Researcher: This site on large ribosomal subunit protein eL18 mixes hydrophobic side chains with charged ones and exposed backbone. How can a nanobody cover the greasy parts while satisfying the polar groups it takes out of water?

The target is: MTNQVVIRMAKDLKSASAKNDAPIWAKLAEYALKPSIARRDINLNKIAKLTKENDTVVFPGKVLGTGNVPHKITLCSFSISNSAATKIIENGGKLISYSELIEQNPTGKGVVLLG

The starting nanobody is: EVQLVESGGGLVQPGGSLTLSCAASGFTFSREQMAWYRQAPGKKRELVAGITSDGFPFYADSVKGRFTISRDNAKNSVYLQMNSLRAEDTAVYYCAATIYSRGGRLADTYWGQGTLVTVSS

Modelled complex:
Amino acid sequence: MTNQVVIRMAKDLKSASAKNDAPIWAKLAEYALKPSIARRDINLNKIAKLTKENDTVVFPGKVLGTGNVPHKITLCSFSISNSAATKIIENGGKLISYSELIEQNPTGKGVVLLG
Amino acid sequence: EVQLVESGGGLVQPGGSLTLSCAASGFTFSREQMAWYRQAPGKKRELVAGITSDGFPFYADSVKGRFTISRDNAKNSVYLQMNSLRAEDTAVYYCAATIYSRGGRLADTYWGQGTLVTVSS
């Protein structure tokens, strides 16, 4: 992600946090601005262990394609490998942006933050 | 009622190109991810390419670099540009939409009827 994309995402997340009294978005903005976020990875096997069918899931880092998530989830991440994306979709899941996540669930209640 | 109508299939020679189109109706197209799947005789239906509502594309390894998915929200349409076609790309191609039914918690996949692509000498 470019520096301008990250700055805009963090600004939007902070705004959503204040607007909705939803600390989860401020926490995501914090992750987005940290230099170490570029090294945060999670694979599909770990996502499968930490989630259940129909969960809405956010991960502030990169999702890698090792393993599988054999149940449907709605996933928002800062980045995702092509192989992970195809596996999520093949199992009936959905990939959403942070803007869509906030729109669908402004308060963040029920969102599974991995991480 | 959700409707997905594929078009653009046909007979093409190896190395050739073809553009598939899918016209969508019955849902808010601009908010939903779209995908192309294909099914060859005797094989399981497989994902070819997908595109998020905000336009981020992803591809099966077998087609990456040769196929391009795109969407036009003004026309409620998704496209698949297929280049450098090979015999193994022969299949019925299906447009698919994953649509949330309630509060963003449940997603169902809807399918078109398919368009046949044949790659043959």
């Amino acid at each position: 992600m470019t520096n301008q994309v990250v700055i805009r995402m963090a600004k939007d997340l902070k705004s959503a946090s204040a607007k909705n009294d939803a600390p989860i978005w401020a926490k995501l903005a914090e992750y987005a601005l940290k230099p170490s976020i570029a090294r945060r990875d999670i694979n599909l096997n770990k996502i499968a262990k930490l989630t259940k069918e129909n969960d809405t899931v956010v991960f502030p880092g990169k999702v890698l394609g090792t393993g599988n998530v054999p149940h449907k989830i709605t996933l928002c991440s800062f980045s995702i490998s092509n192989s992970a994306a195809t596996k999520i979709i093949e199992n009936g899941g959905k990939l959403i942006s942070y803007s869509e996540l906030i729109e669908q669930n402004p308060t963040g209640k029920g969102v599974v933050l991995l991480g | 009622e959700v409707q997905l109508v594929e078009s653009g299939g046909g007979l093409v020679q190896p190395g050739g190109s073809l553009t598939l189109s899918c016209a969508a109706s019955g849902f808010t197209f601009s908010r939903e991810q779209m995908a192309w799947y294909r099914q060859a005789p005797g094989k399981k239906r497989e994902l070819v390419a997908g595109i998020t509502s905000d336009g981020f594309p992803f591809y099966a390894d077998s087609v990456k670099g040769r196929f391009t998915i795109s969407r036009d929200n003004a026309k409620n349409s998704v496209y698949l540009q297929m280049n450098s076609l090979r015999a193994e790309d022969t299949a019925v191609y299906y447009c698919a939409a994953t649509i949330y039914s309630r509060g963003g918690r449940l997603a169902d996949t809807y399918w078109g009827q398919g368009t046949l692509v044949t790659v043959s000498s």

Modeller: The complexes are modelled and the binding outcomes predicted from them, so neither is measured. Numbering is sequential along each chain, not by an antibody scheme. Each step is compared with the template, the best design so far. Edited residues are always the binder's.

Researcher: Take R31K with Q33L, in CDR1. R31 forms a salt bridge with target E103, while Q33 lies against target K94 and hydrogen-bonds to the backbone of G93 and L95.

Modeller: The pair ranks far worse, with no reliable placement on the target. Lysine keeps the charge, whereas leucine cannot make glutamine's hydrogen bonds, but this step cannot separate their effects.

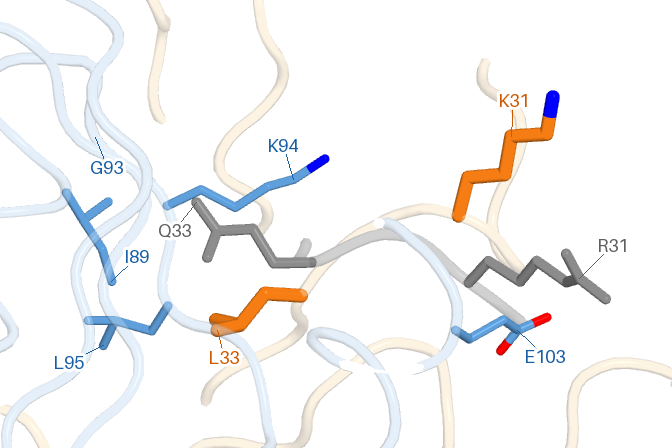
R31K and Q33L near target G93, K94, L95 and E103, with old side chains gray, new ones orange and target residues blue. These views use one predicted model apiece and draw its polar contacts as dashes; the text counts only contacts that most of the models share.

Researcher: What about T98I with Y100F, in CDR3? Both old residues touch target K94, and Y100 also touches and hydrogen-bonds to T74.

Modeller: That is far inferior by the score, and its position is uncertain. Each edit removes a hydroxyl, and either loss might matter.

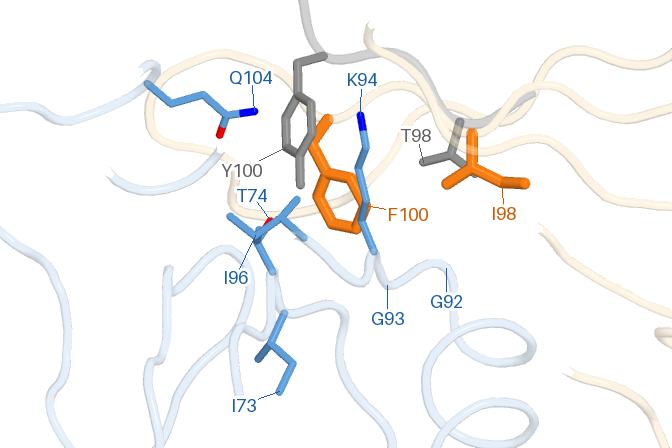
T98I and Y100F overlaid on the template's pose, near target T74, K94 and I96.

Researcher: In CDR2, F58 rests against target A85, I89 and L95. How does F58V fare?

Modeller: It ranks far better and becomes the template. Valine meets A85, T86 and I89 on a target helix, and binder L106 gains contact with target K72, I73 and K94. A compact hydrophobe probably lets the nanobody seat more closely.

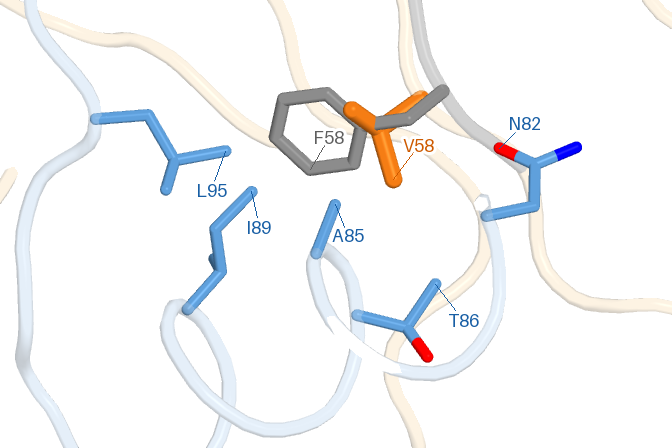
F58V beside target A85, T86, I89 and L95.

Researcher: And L106G with A107K? L106 touches target K72, I73, G93 and K94, with a backbone hydrogen bond to N54. A107's backbone bonds to target K72.

Modeller: Together they rank worse. Glycine holds no lasting contact, and the new lysine sits near target K72. Lost packing and charge repulsion could both contribute.

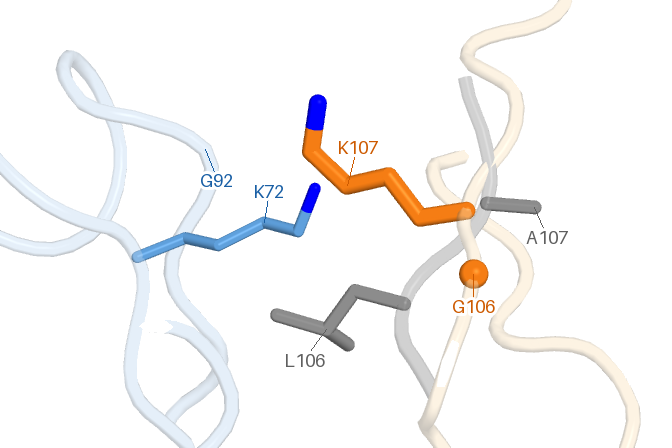
L106G and A107K near target K72 and G92, with the template overlaid on the new pose.

Researcher: Consider V58L with Y59F. V58 contacts target A85, T86 and I89, and Y59's backbone bonds to target N82.

Modeller: By the score, this is far inferior. F59 keeps the backbone bond, but L58 retains only target A85. Leucine may fit the helix poorly, though the missing tyrosine hydroxyl could also count.

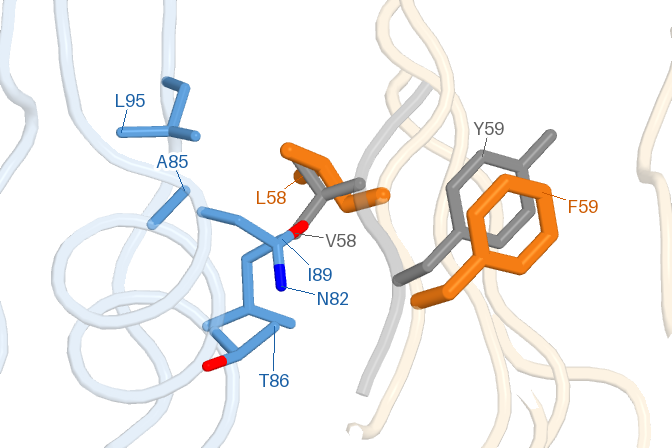
V58L and Y59F near target N82, A85, T86 and I89.

Researcher: T52, in CDR2, leans on target L95. What does T52N do?

Modeller: It ranks worse. Asparagine only grazes L95, and binder L106 loses its packing against target K72, I73 and K94. Threonine's methyl group probably suits a leucine neighbour better than an amide does.

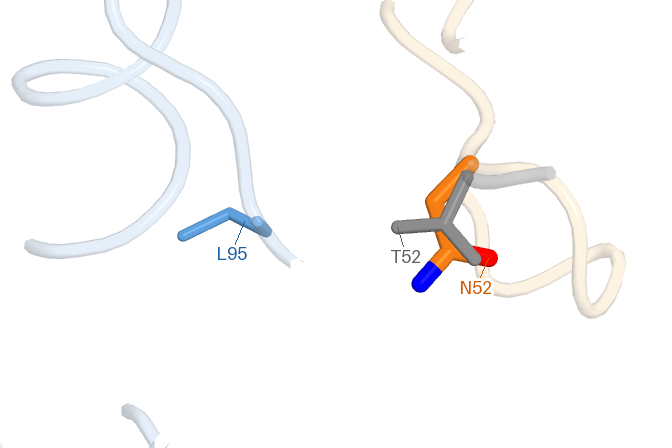
T52N beside target L95.

Researcher: What of Q33L alone? Here Q33 touches target I89 and K94 and bonds to the backbone of G93 and L95.

Modeller: It ranks far worse, without a dependable docking arrangement. Leucine is similar in size, so the likely cost is leaving the target's backbone groups without a partner.

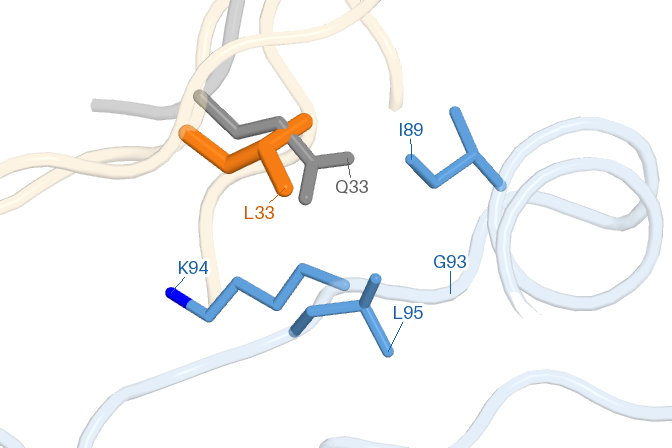
Q33L near target I89, G93, K94 and L95.

Researcher: Suppose Q33L comes with V58F, changing both that backbone partner and the residue against target A85, T86 and I89.

Modeller: The combination is far inferior by the score, and no trustworthy complex emerges. That fits the separate comparisons, which favor glutamine and valine.

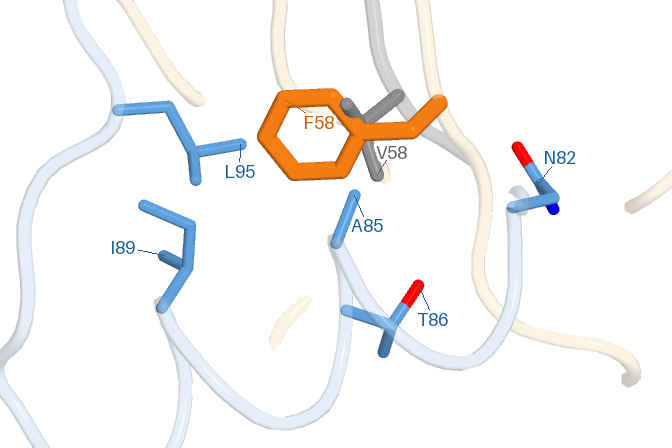
V58F, from the paired edits, near target A85, T86 and I89.

Researcher: How about T98I with L106N? T98's backbone bonds to target K94, while L106 bonds to target N54 and touches K72, I73, G93 and K94.

Modeller: This step ranks far worse. I98 contacts target G92 instead, and N106 merely brushes N54. CDR3 seems to lose its seating, though neither edit can be singled out.

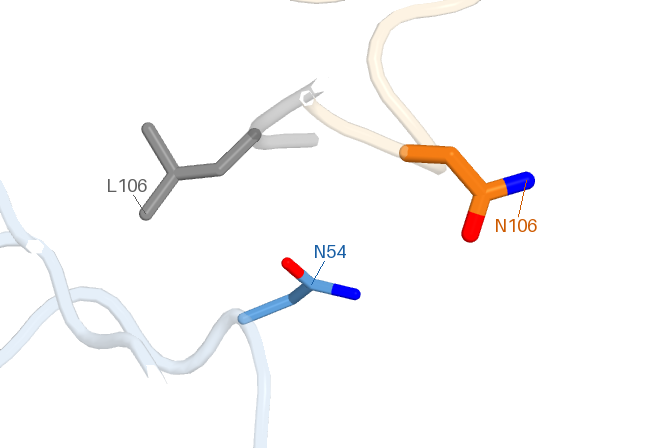
L106N near target N54, with the template overlaid on the new pose.

Researcher: Q33W puts an indole where glutamine meets the backbone of target G93 and L95. What follows?

Modeller: Tryptophan is far inferior by the score, leaving the binding geometry unresolved. Its ring can donate a hydrogen bond, but is probably too bulky and lacks the amide's acceptor.

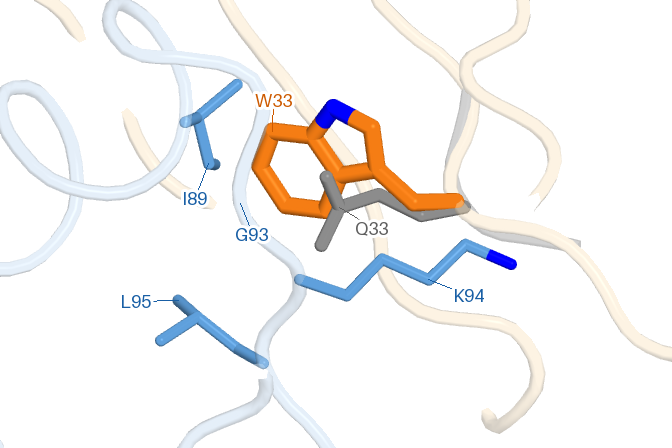
Q33W overlaid on the template's pose, near target I89, G93, K94 and L95.

Researcher: In CDR2, F56 only skims target I80, and P57 has no consistent partner. What about F56L with P57T?

Modeller: The pair is superior by the score, and both edits join F58V in the template. L56 lightly contacts target I80, N82, A85 and L95. T57's backbone bonds to target N82, while binder Y59's no longer does. Binder Y100 gains a bond to target T56, although binder S53 loses its bond to target E100 and binder E32 approaches that like charge. Replacing proline frees a backbone NH and may relax the loop, but the credit cannot be divided.

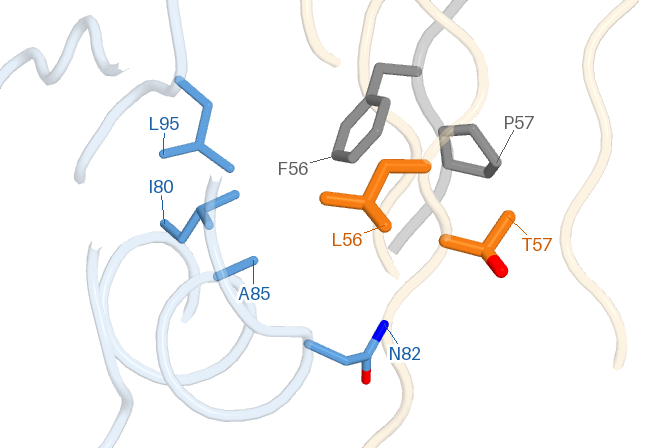
F56L and P57T near target I80, N82, A85 and L95.

Researcher: On this template, Q33 still touches target I89 and K94 and bonds to G93 and L95. How does Q33L compare here?

Modeller: Again it ranks far worse, and the nanobody cannot be placed with confidence. The altered CDR2 apparently cannot compensate for the missing amide.

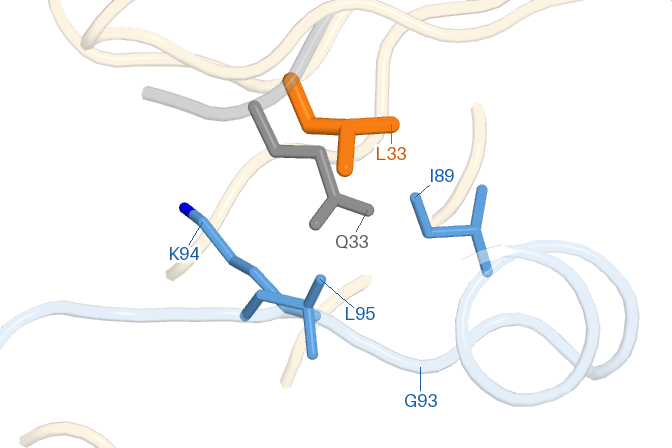
Q33L beside target I89, G93, K94 and L95.

Researcher: And T57H with R102M? T57 has its backbone bond to target N82, and R102, in CDR3, lies against target Q104.

Modeller: That variant is inferior by the score. H57 scarcely reaches N82, and M102 finds no stable partner. Binder V58 also loses target A85, and binder R105 its backbone bond to target T56, suggesting that both loops shift.

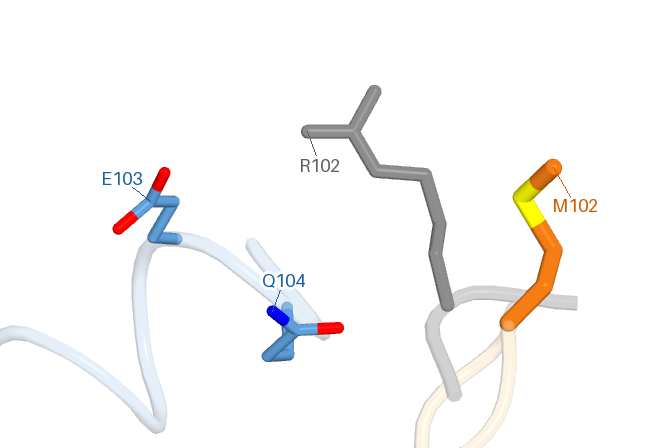
R102M, from the paired edits, near target E103 and Q104.

Researcher: Binder Y100 now hydrogen-bonds to target T56 and N105 and touches T56, T74, K94, I96, L101 and Q104. What does Y100E give?

Modeller: A design that ranks worse. Glutamate makes no persistent contact, and binder T57 and T98 lose their backbone bonds to the target. A carboxylate probably cannot cover this partly hydrophobic patch as a ring does.

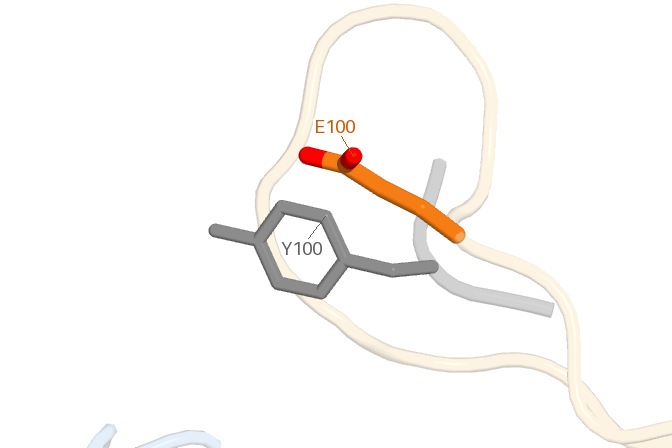
Y100E with the template overlaid on the new pose, and no target residue near enough to draw.

Researcher: Take Q33I with T57M, where Q33 bonds to the backbone of target G93 and L95, and T57 to target N82.

Modeller: They rank far worse, with no convincing placement. Isoleucine lacks the amide, as leucine does, which may suffice to explain it. Methionine's share is unknown.

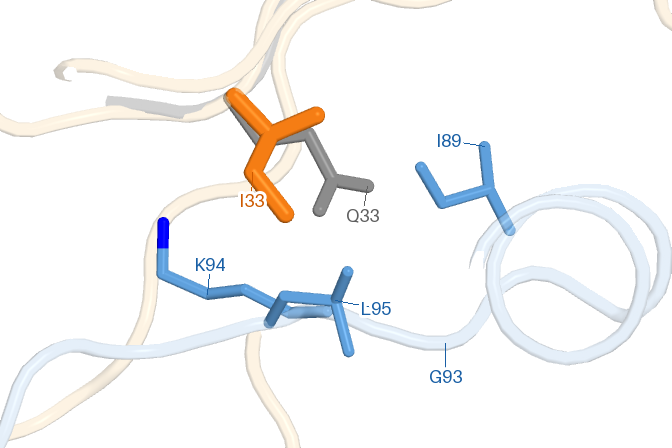
Q33I overlaid on the template's pose, near target I89, G93, K94 and L95.

Researcher: What happens with V58D, where valine meets target A85, T86 and I89?

Modeller: Aspartate is far inferior by the score, and the complex is poorly defined. Small size is apparently not enough, since burying a charge against this largely nonpolar surface should be costly.

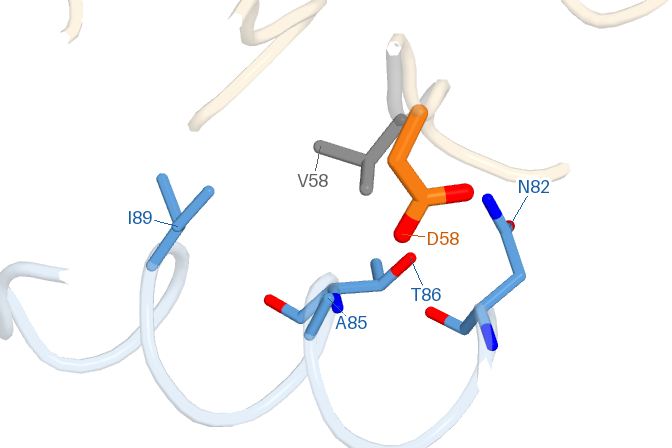
V58D overlaid on the template's pose, near target N82, A85, T86 and I89.

Researcher: And R31G, at the arginine that pairs with target E103?

Modeller: It ranks worse. Glycine makes only glancing contact with target K94 and E100, and binder Y100 loses target T56 and I96. The salt bridge may help steady the neighbouring loop too.

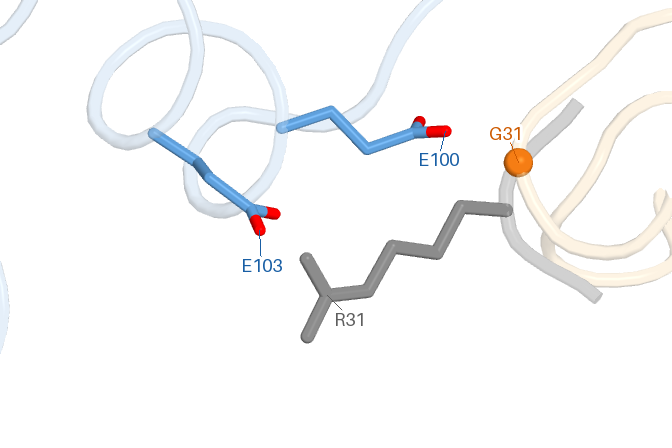
R31G near target E100 and E103.

Researcher: Consider Q33N with A107I. Q33 bonds to target G93 and L95, while A107 touches target K94 and bonds through its backbone to K72.

Modeller: By the score, the pair is far inferior. N33 keeps only the L95 bond, although I107 adds a backbone bond to target N54 and packing against K72 and G93. Binder T57 loses its bond to target N82, and Y100 its hold on target T56. The shorter amide may lack reach, or isoleucine may displace CDR3.

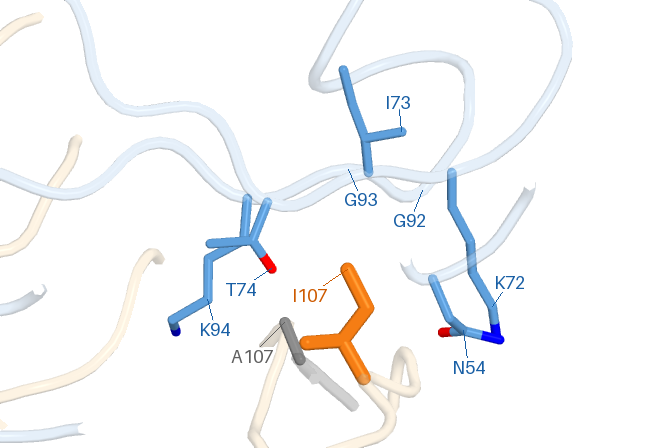
A107I, from the paired edits, near target N54, K72, G93 and K94.

Researcher: Binder E32 forms a salt bridge with target K94 and sits near the like charge of target E100. How does E32D do?

Modeller: It ranks worse. Aspartate hardly contacts K94, and binder T57, T98 and Y100 lose hydrogen bonds to the target. The shorter side chain probably cannot span the salt bridge.

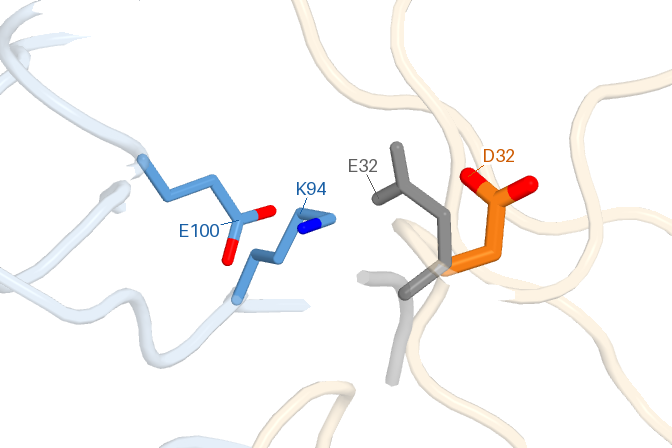
E32D near target K94 and E100.

Researcher: Which design is best overall?

Modeller: The one carrying F56L, P57T and F58V, which ranks far better than the start and has a confidently predicted interface.

Its sequence is: EVQLVESGGGLVQPGGSLTLSCAASGFTFSREQMAWYRQAPGKKRELVAGITSDGLTVYADSVKGRFTISRDNAKNSVYLQMNSLRAEDTAVYYCAATIYSRGGRLADTYWGQGTLVTVSS

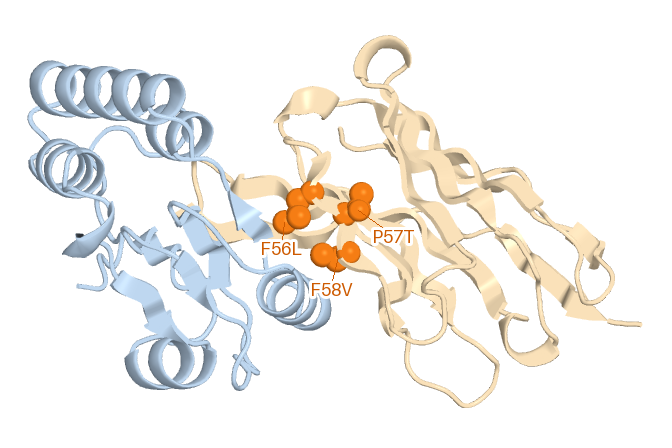
The whole final complex, with the target pale blue, the binder pale orange and the side chains from F56L, P57T and F58V as orange spheres.

Researcher: What does this target want from a binder?

Modeller: The predictions favor glutamine at binder position 33, bonding to the backbone of target G93 and L95, and compact, hydrophobic valine at 58, against target A85, T86 and I89. They favor tyrosine at binder 100 for its broad contact, and the long charged side chains of binder R31 and E32 for reaching target E103 and K94. Threonine suits binder 52, beside target L95. Binder L56 and T57 are supported only as a pair, and the case for keeping T98, L106 and A107 also rests on combined edits.

The predictions argue against hydrophobic replacements at binder 33, a large ring or negative charge at 58, a carboxylate at 100, and shortening the side chains that form the CDR1 salt bridges.